Editing a nanobody against the sulfur carrier protein ThiS

The starting design is a nanobody (VHH) modelled against the sulfur carrier protein ThiS from Bacillales, with its CDR loops spread across the target's strands and a neighbouring helix. Every structure and binding outcome here comes from computation, not from experiment.

Target sequence: MNLIINSDEVLVDDAVSTVADLLSYFELDQKVAIVELNRVILEKSKHADARLANGDVVEIVHFVGGG

Starting nanobody sequence: EVQLLESGGGLVQAGDSLRLSCAASGRTVSIIYVGWFRQAPGKEREFVAAIMRVLGITYYADSVKGRFTISRDNAKNTVYLQMNSLKPEDTAIYYCAAAPGPSKRDVPNPNYYDYWGQGTQVTVSS

Structure prediction before any mutation:
């Protein structure tokens, strides 16, 4: 699946199907402040149900722990 | 397939700085992590630093924290390693490596990385 994440194109594993899956893929489950999917801010309660498609635009704001 | 090319190595004095570059080509959208490893003669390959390409999250070996900075320019598909306050013990061949992901692998583990450059020699004289 090709996504645009924080303005960069990336190929992620086809097993990633939801926003929650994407955050787990990047090991961000407990570090994310804000997710926008196609310019719509998603509440954390919606991440498991928000399905991703090819070409989706995702903006992730995450906590920088030790960067 | 991904190709990696390191540059910027050389001979310097202790206390000097060098900047290494790693230019990626080919199927670069598949790259999640870019890492730097180094190998001194008679030693195992050692993790130096890594960066997540799209999110910019960085990882450093304790031996280089505060002296080395990893960065990226995604428009150029290039990752940099700024090495400051170099010491003779930093002498090694420095390898760029790339991994397609994910997540549950150990970023400092060289076995996590699928693509490797040819290496660039850094020599720090006392």
């Amino acid at each position: 699946m090709n996504l645009i994440i924080n303005s960069d194109e990336v190929l992620v594993d086809d097993a990633v199907s939801t926003v929650a899956d994407l955050l787990s893929y990047f090991e961000l489950d407990q570090k994310v402040a804000i997710v926008e999917l196609n310019r719509v801010i998603l509440e954390k309660s919606k991440h498991a149900d928000a399905r991703l498609a090819n070409g989706d635009v995702v903006e992730i704001v995450h906590f920088v722990g030790g960067g | 397939e991904v190709q990696l090319l390191e540059s910027g190595g050389g001979l310097v004095q202790a206390g000097d700085s060098l900047r290494l570059s790693c230019a990626a080509s080919g199927r670069t959208v598949s790259i999640i992590y870019v890492g730097w490893f180094r190998q001194a003669p008679g030693k195992e390959r050692e993790f130096v630093a890594a960066i997540m390409r799209v999110l910019g999250i960085t990882y450093y070996a304790d031996s280089v924290k505060g002296r080395f900075t990893i960065s990226r320019d995604n428009a150029k598909n290039t990752v940099y390693l700024q090495m400051n306050s170099l010491k003779p013990e930093d002498t090694a061949i420095y390898y760029c490596a790339a991994a397609p992901g994910p997540s549950k692998r150990d970023v400092p583990n060289p076995n996590y990385y699928d693509y490797w450059g040819q290496g660039t020699q850094v020599t720090v004289s006392s």

Residues are numbered sequentially along each chain, not by an antibody scheme. In CDR1, Val29 lies against the target's Glu9 and makes a backbone-to-backbone hydrogen bond with its Leu11, while Ile32 rests on its helix residue Phe26. In CDR2, Met52 also meets Phe26, Arg53 hydrogen-bonds to the Glu9 backbone, Val54 covers Val10, Leu55 sits against Phe26, Leu28 and His62, and Ile57 touches His62. The nanobody's framework Asn74 hydrogen-bonds to the target's Asp8. In CDR3, Pro102 leans on the target's Tyr25, and the Lys104 backbone hydrogen-bonds to its Glu27.

All edits are to the nanobody. Each candidate is built from and compared with the template, meaning the best design so far.

1. Q: Does changing isoleucine 31 to tryptophan, leucine 55 to serine, threonine 58 to glutamine and serine 103 to asparagine improve predicted binding? A: No, it makes it far worse, and no reliable pose emerges. Of these positions, only Leu55 is well engaged, against the target's Phe26, Leu28 and His62. Small, polar serine would leave that largely hydrophobic patch uncovered, a likely cause, though the other edits may contribute.

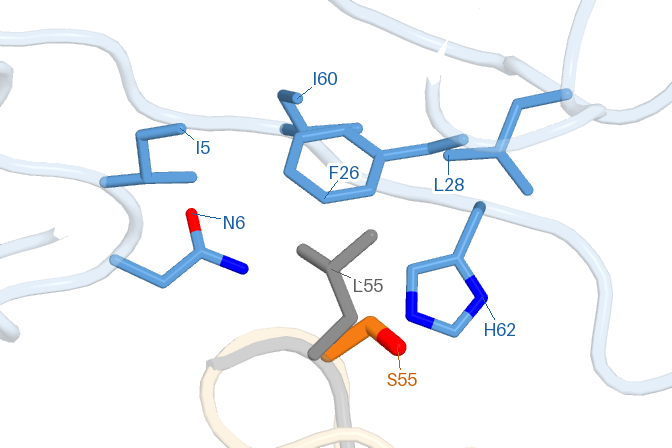
Leucine 55 to serine, laid onto the template's pose near the target's Phe26, Leu28 and His62, with the old side chain gray, the new one orange and target residues blue. Dashes in these pictures mark polar contacts in a single prediction; the text goes by what most predictions agree on, which may be fewer bonds.

2. Q: Valine 54 to isoleucine with serine 103 to lysine: keep or toss, binding-wise? A: Either. Predicted binding is about the same, so the template stays. Ile54 keeps valine's contact with the target's Val10 and extends to Ile5 and Asp8, while Lys103 gives up serine's faint touch on the target's Glu27. The wider contact brings no evident net gain.

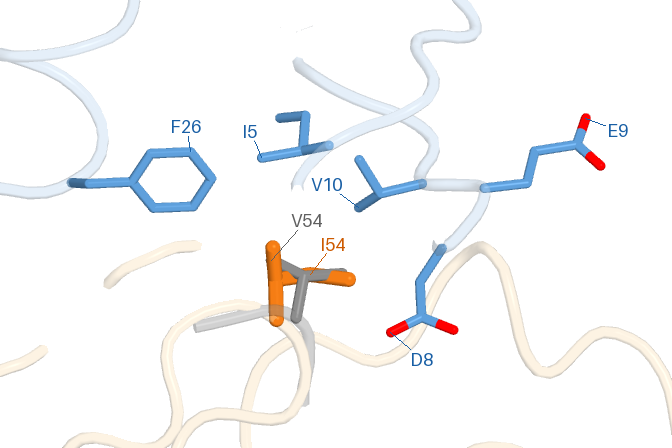
Valine 54 to isoleucine beside the target's Ile5, Asp8 and Val10.

3. Q: If isoleucine 31 to phenylalanine and isoleucine 32 to valine were the only differences from the template, would predicted binding remain the same? A: No, it would decrease. Ile31 grazes the target's Val10, whereas Phe31 finds no steady partner. Val32 still meets the target's Phe26, but CDR3's Pro102 loses Tyr25. The shorter valine may support the fit against the helix less well, although either edit could be responsible.

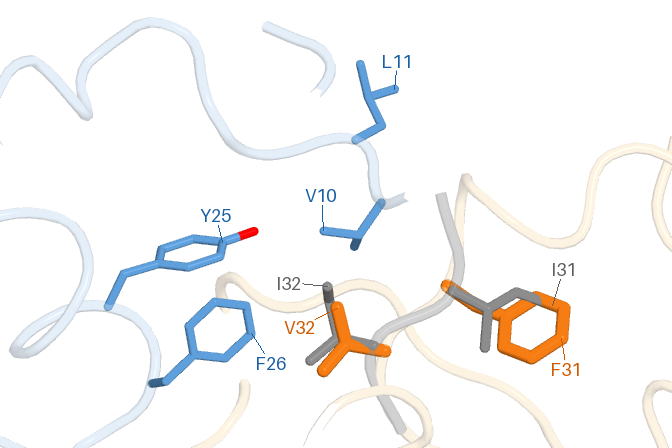
Isoleucine 31 to phenylalanine and isoleucine 32 to valine, with the target's Val10, Tyr25 and Phe26.

4. Q: If we introduced arginine 27 to threonine and leucine 55 to asparagine, should we expect the binder to improve? A: No, expect a steep decline, with no dependable pose. The nanobody's Arg27 only brushes the target's Leu11, so suspicion falls on position 55. Asparagine is close to leucine in size, but its polar amide is a poor partner for the target's Phe26 and Leu28.

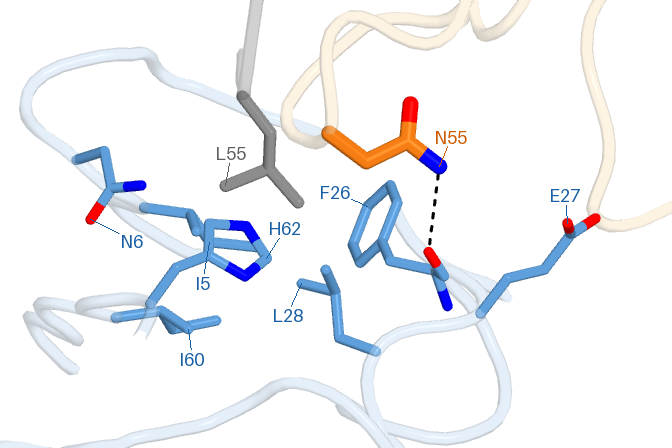
Leucine 55 to asparagine near the target's Phe26, Leu28 and His62.

5. Q: Does changing proline 100 to leucine and glycine 101 to alanine improve predicted binding? A: Yes, and this candidate becomes the template. Both old residues skim the target's Tyr25, and neither new one holds a steady contact, so the contacts do not explain the gain. Replacing proline and glycine changes which shapes a backbone can adopt, so CDR3 may settle differently.

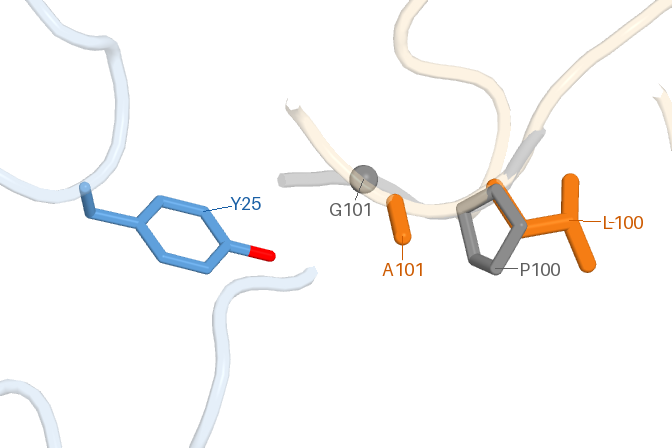
Proline 100 to leucine and glycine 101 to alanine, with the target's Tyr25.

6. Q: Arginine 53 to tyrosine, leucine 55 to phenylalanine, proline 102 to glutamate and serine 103 to glycine: keep or toss, binding-wise? A: Toss; predicted binding worsens greatly, and the pose becomes uncertain. The edits replace Arg53's link to the target's Glu9 backbone, Leu55's fit against Phe26, Leu28 and Ile60, and Pro102's contact with Tyr25. Ser103 is only marginally involved. With so much disturbed, no single edit can be blamed.

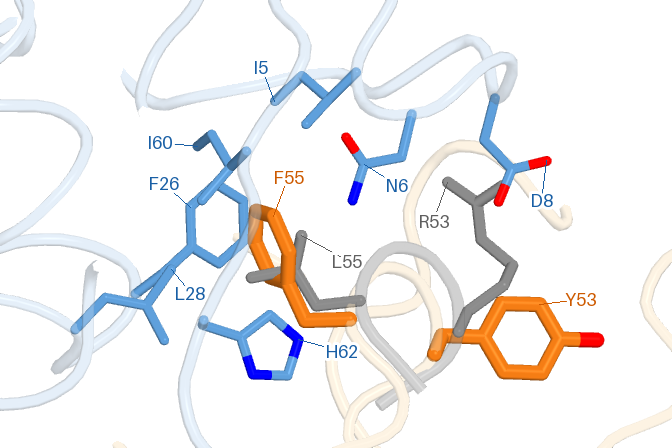
Leucine 55 to phenylalanine and arginine 53 to tyrosine, with the target's Asp8, Phe26, Leu28 and Ile60.

7. Q: If valine 29 to tyrosine, serine 30 to isoleucine, serine 103 to arginine and tyrosine 112 to phenylalanine were the only differences from the template, would predicted binding remain the same? A: No, it would increase, and all four edits carry forward. Tyr29 keeps valine's contact with the target's Glu9 and backbone bond to Leu11, and now also presses against Leu11. Ile30 joins it there, where serine hardly reached, and the nanobody's Pro102 gains the target's Phe26. Arg103 only grazes the target's Glu27 and position 112 stays out of contact, so hydrophobic cover for Leu11 is the likeliest benefit.

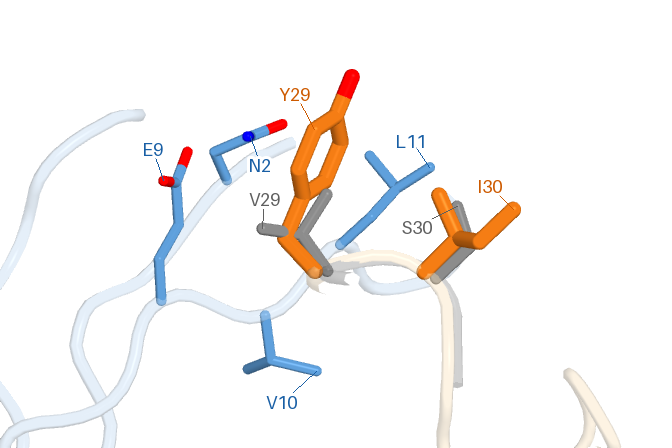
Valine 29 to tyrosine and serine 30 to isoleucine beside the target's Glu9 and Leu11.

8. Q: If we introduced tyrosine 29 to serine and proline 102 to isoleucine, should we expect the binder to improve? A: No, expect a large decline, without a trustworthy pose. Serine cannot supply the ring that Tyr29 lays on the target's Glu9 and Leu11. Isoleucine lacks the rigidity of Pro102, which sits against the target's Tyr25 and Phe26. Either loss could unsettle the interface.

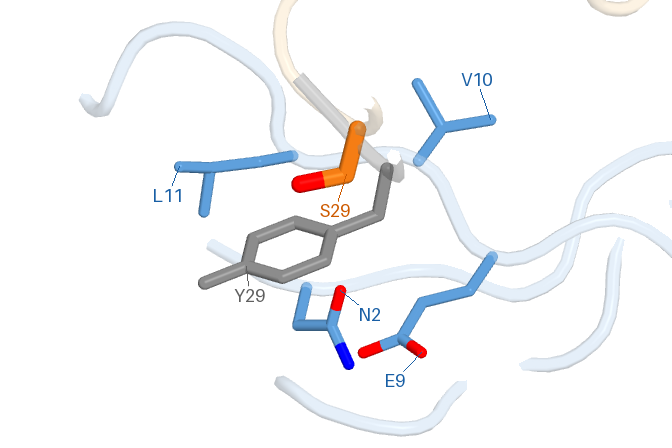
Tyrosine 29 to serine near the target's Glu9, Val10 and Leu11.

9. Q: Does changing tyrosine 29 to valine and arginine 103 to histidine improve predicted binding? A: No, it makes it worse. Val29 retains the target's Glu9 and the backbone bond to Leu11 but no longer packs against Leu11. His103, like arginine, scarcely reaches the target's Glu27. This supports a role for the tyrosine ring, without fully isolating it.

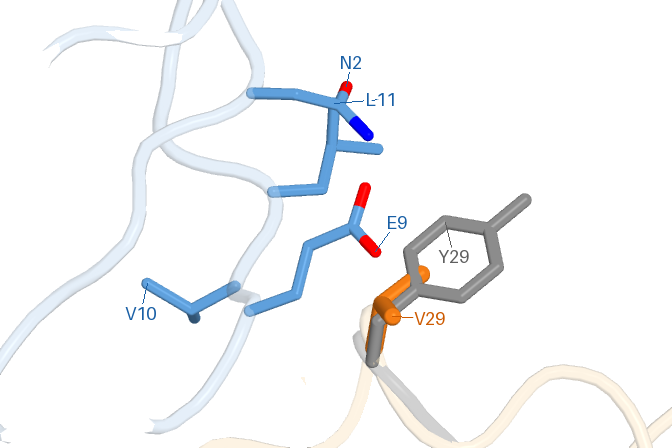
Tyrosine 29 to valine beside the target's Glu9 and Leu11.

10. Q: Valine 54 to isoleucine with lysine 104 to arginine: keep or toss, binding-wise? A: Either. Predicted binding is essentially unaffected, and the template stays. Ile54 trades the target's Asp8 for Ile5 while keeping Val10 and Phe26. Arg104 preserves lysine's backbone bond and packing with the target's Glu27, and a close approach to the target's like-charged Lys31 disappears. Both positions seem to tolerate these conservative swaps.

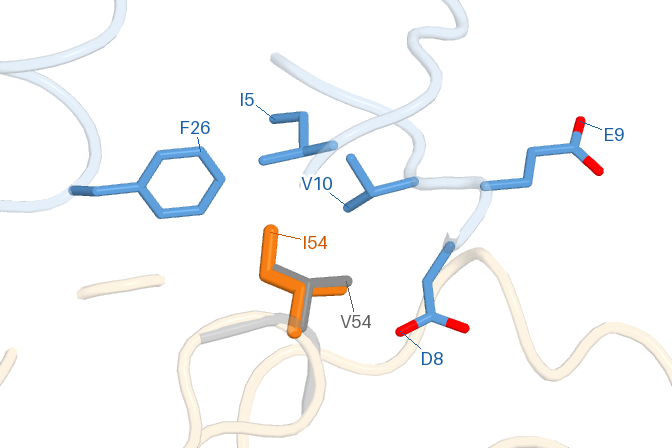
Valine 54 to isoleucine among the target's Ile5, Asp8, Val10 and Phe26.

11. Q: If isoleucine 30 to leucine and isoleucine 32 to phenylalanine were the only differences from the template, would predicted binding remain the same? A: No, it would fall sharply. Leu30 still covers the target's Leu11, and Phe32 adds Tyr25 to the existing Phe26 contact. However, the nanobody's Tyr29 loses its backbone bond to Leu11, its Pro102 leaves Phe26, and its Val54 moves from Asp8 to Ile5. The bulky ring may push CDR1 out of place, though Leu30 could share the blame.

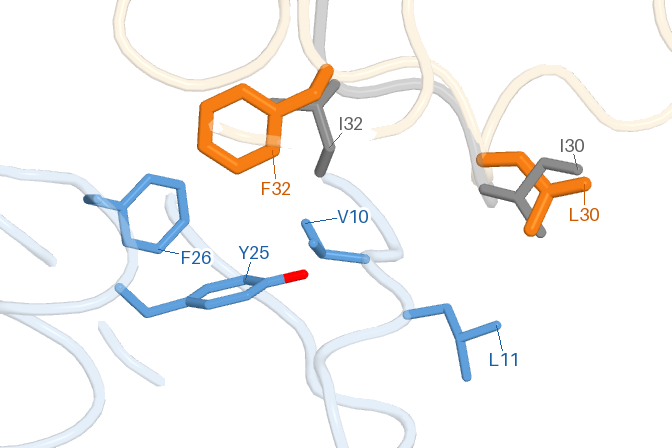
Isoleucine 32 to phenylalanine and isoleucine 30 to leucine, with the target's Leu11, Tyr25 and Phe26.

12. Q: If we introduced arginine 53 to lysine and lysine 104 to serine, should we expect the binder to improve? A: No, expect a decline. Lys53 forms a salt bridge with the target's Asp8 in place of arginine's hydrogen bond to the Glu9 backbone. Ser104 keeps the backbone bond to the target's Glu27 and adds a hydrogen bond, but loses lysine's packing there. The new polar contacts apparently do not repay what is lost.

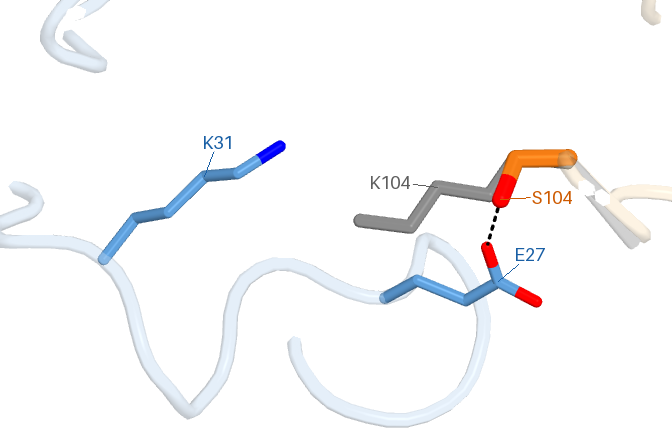
Lysine 104 to serine near the target's Glu27 and Lys31.

13. Q: Does changing isoleucine 32 to threonine and leucine 55 to phenylalanine improve predicted binding? A: No, it makes it much worse. Thr32 still meets the target's Phe26, now with a more polar side chain. Phe55 keeps leucine's contacts and reaches the target's Ile5, as does Val54, while the nanobody's Arg105 gains a salt bridge with the target's Glu27. Yet Val54 loses Asp8, and both Val54 and Pro102 lose Phe26. Crowding by the ring, threonine's polarity or both may loosen the fit around Phe26.

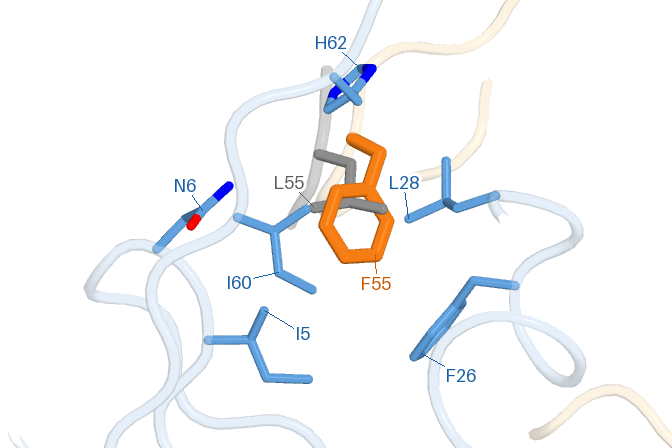
Leucine 55 to phenylalanine among the target's Ile5, Phe26, Leu28, Ile60 and His62.

14. Q: Arginine 53 to glutamine, leucine 55 to phenylalanine, isoleucine 57 to methionine and leucine 100 to valine: keep or toss, binding-wise? A: Toss; predicted binding drops a long way, and no convincing pose is found. Leu100 is peripheral, but the CDR2 edits alter residues touching the target's Glu9, Phe26 and His62. Phenylalanine at 55 again accompanies a large loss, suggesting a poor fit, though it is never tested alone.

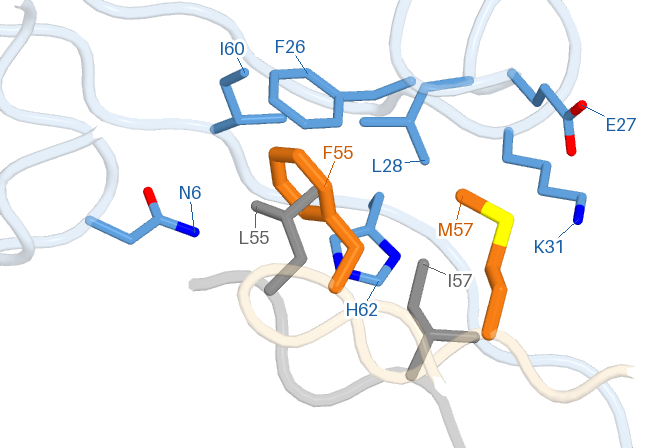
Leucine 55 to phenylalanine and isoleucine 57 to methionine near the target's Phe26, Leu28, Ile60 and His62.

15. Q: If tyrosine 59 to alanine and alanine 101 to glycine were the only differences from the template, would predicted binding remain the same? A: No, it would increase, making this the new template. Neither position touches the target steadily before or after, and the nanobody's Ile57 and Pro102 actually lose the target's His62 and Phe26, respectively. The contacts leave this gain unexplained; an indirect effect on loop shape is possible.

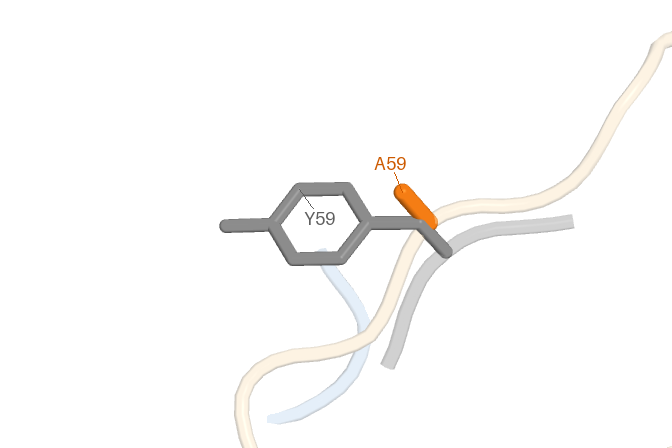
Tyrosine 59 to alanine, with no target residue close enough to be drawn.

16. Q: If we introduced tyrosine 29 to serine and isoleucine 32 to proline, should we expect the binder to improve? A: No, expect a severe decline, and the pose shifts. Ser29 gives up the target's Leu11, backbone bond included, for Asn2 and Val10, while Pro32 spreads from the target's Phe26 onto Val10 and Tyr25. The nanobody's Ile30 leaves Leu11, which Arg27 now touches, and pairs with the Glu9 backbone. Its Arg53 loses that backbone, and its Leu55 loses Phe26. CDR1 seems to slide along the strand at CDR2's expense.

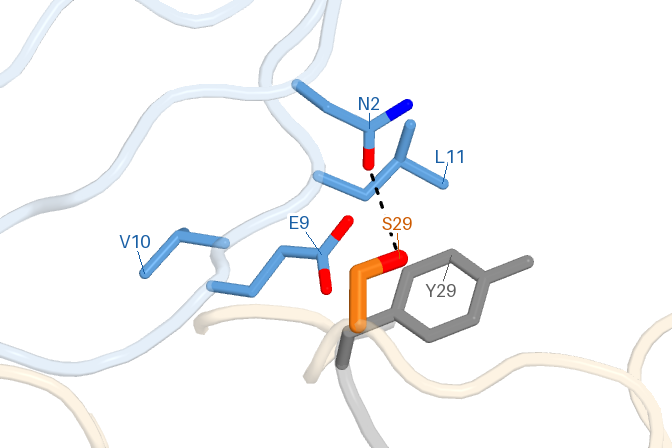
Tyrosine 29 to serine near the target's Asn2, Glu9, Val10 and Leu11.

The best design is candidate 15, with a confidently modelled interface and predicted binding far better than the start. It carries Tyr29, Ile30, Ala59, Leu100, Arg103 and Phe112, with position 101 back to glycine.

Final nanobody sequence: EVQLLESGGGLVQAGDSLRLSCAASGRTYIIIYVGWFRQAPGKEREFVAAIMRVLGITAYADSVKGRFTISRDNAKNTVYLQMNSLKPEDTAIYYCAAALGPRKRDVPNPNFYDYWGQGTQVTVSS

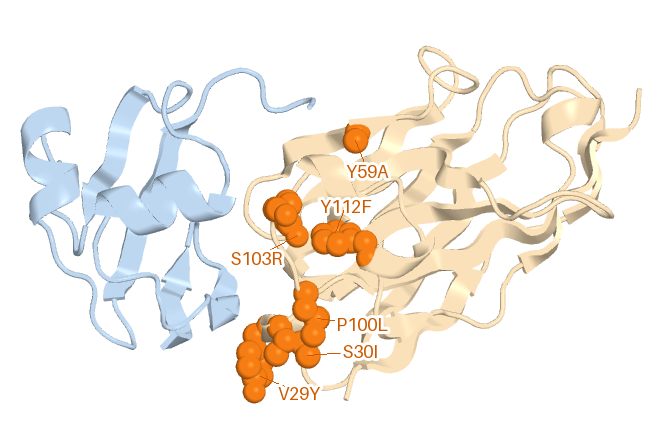
The whole final complex, with the target pale blue, the nanobody pale orange and the side chains that differ from the start shown as orange spheres.

What does this target want from a binder? Along its strand from Asp8 to Leu11, the predictions favor a large aromatic residue at nanobody position 29 and a hydrophobic one at 30, covering Leu11 while preserving the backbone pairing. They also favor keeping Arg53 on the target's Glu9 backbone, with Asn74 remaining at its Asp8.

Around the target's Phe26, they favor medium-sized nonpolar side chains: Ile32, the unedited Met52, valine or isoleucine at 54, and Leu55, which also reaches the target's Ile60 and His62. In CDR3, they favor keeping Pro102 against the target's Tyr25 and a long lysine or arginine at 104 beside its Glu27.

The predictions discourage polar or aromatic replacements at 55, serine at 29, and smaller, bulkier or backbone-constraining residues at 32, though all of these are seen only alongside other edits. Extra contacts, even salt bridges, offer no predicted advantage here when the existing fit is disturbed.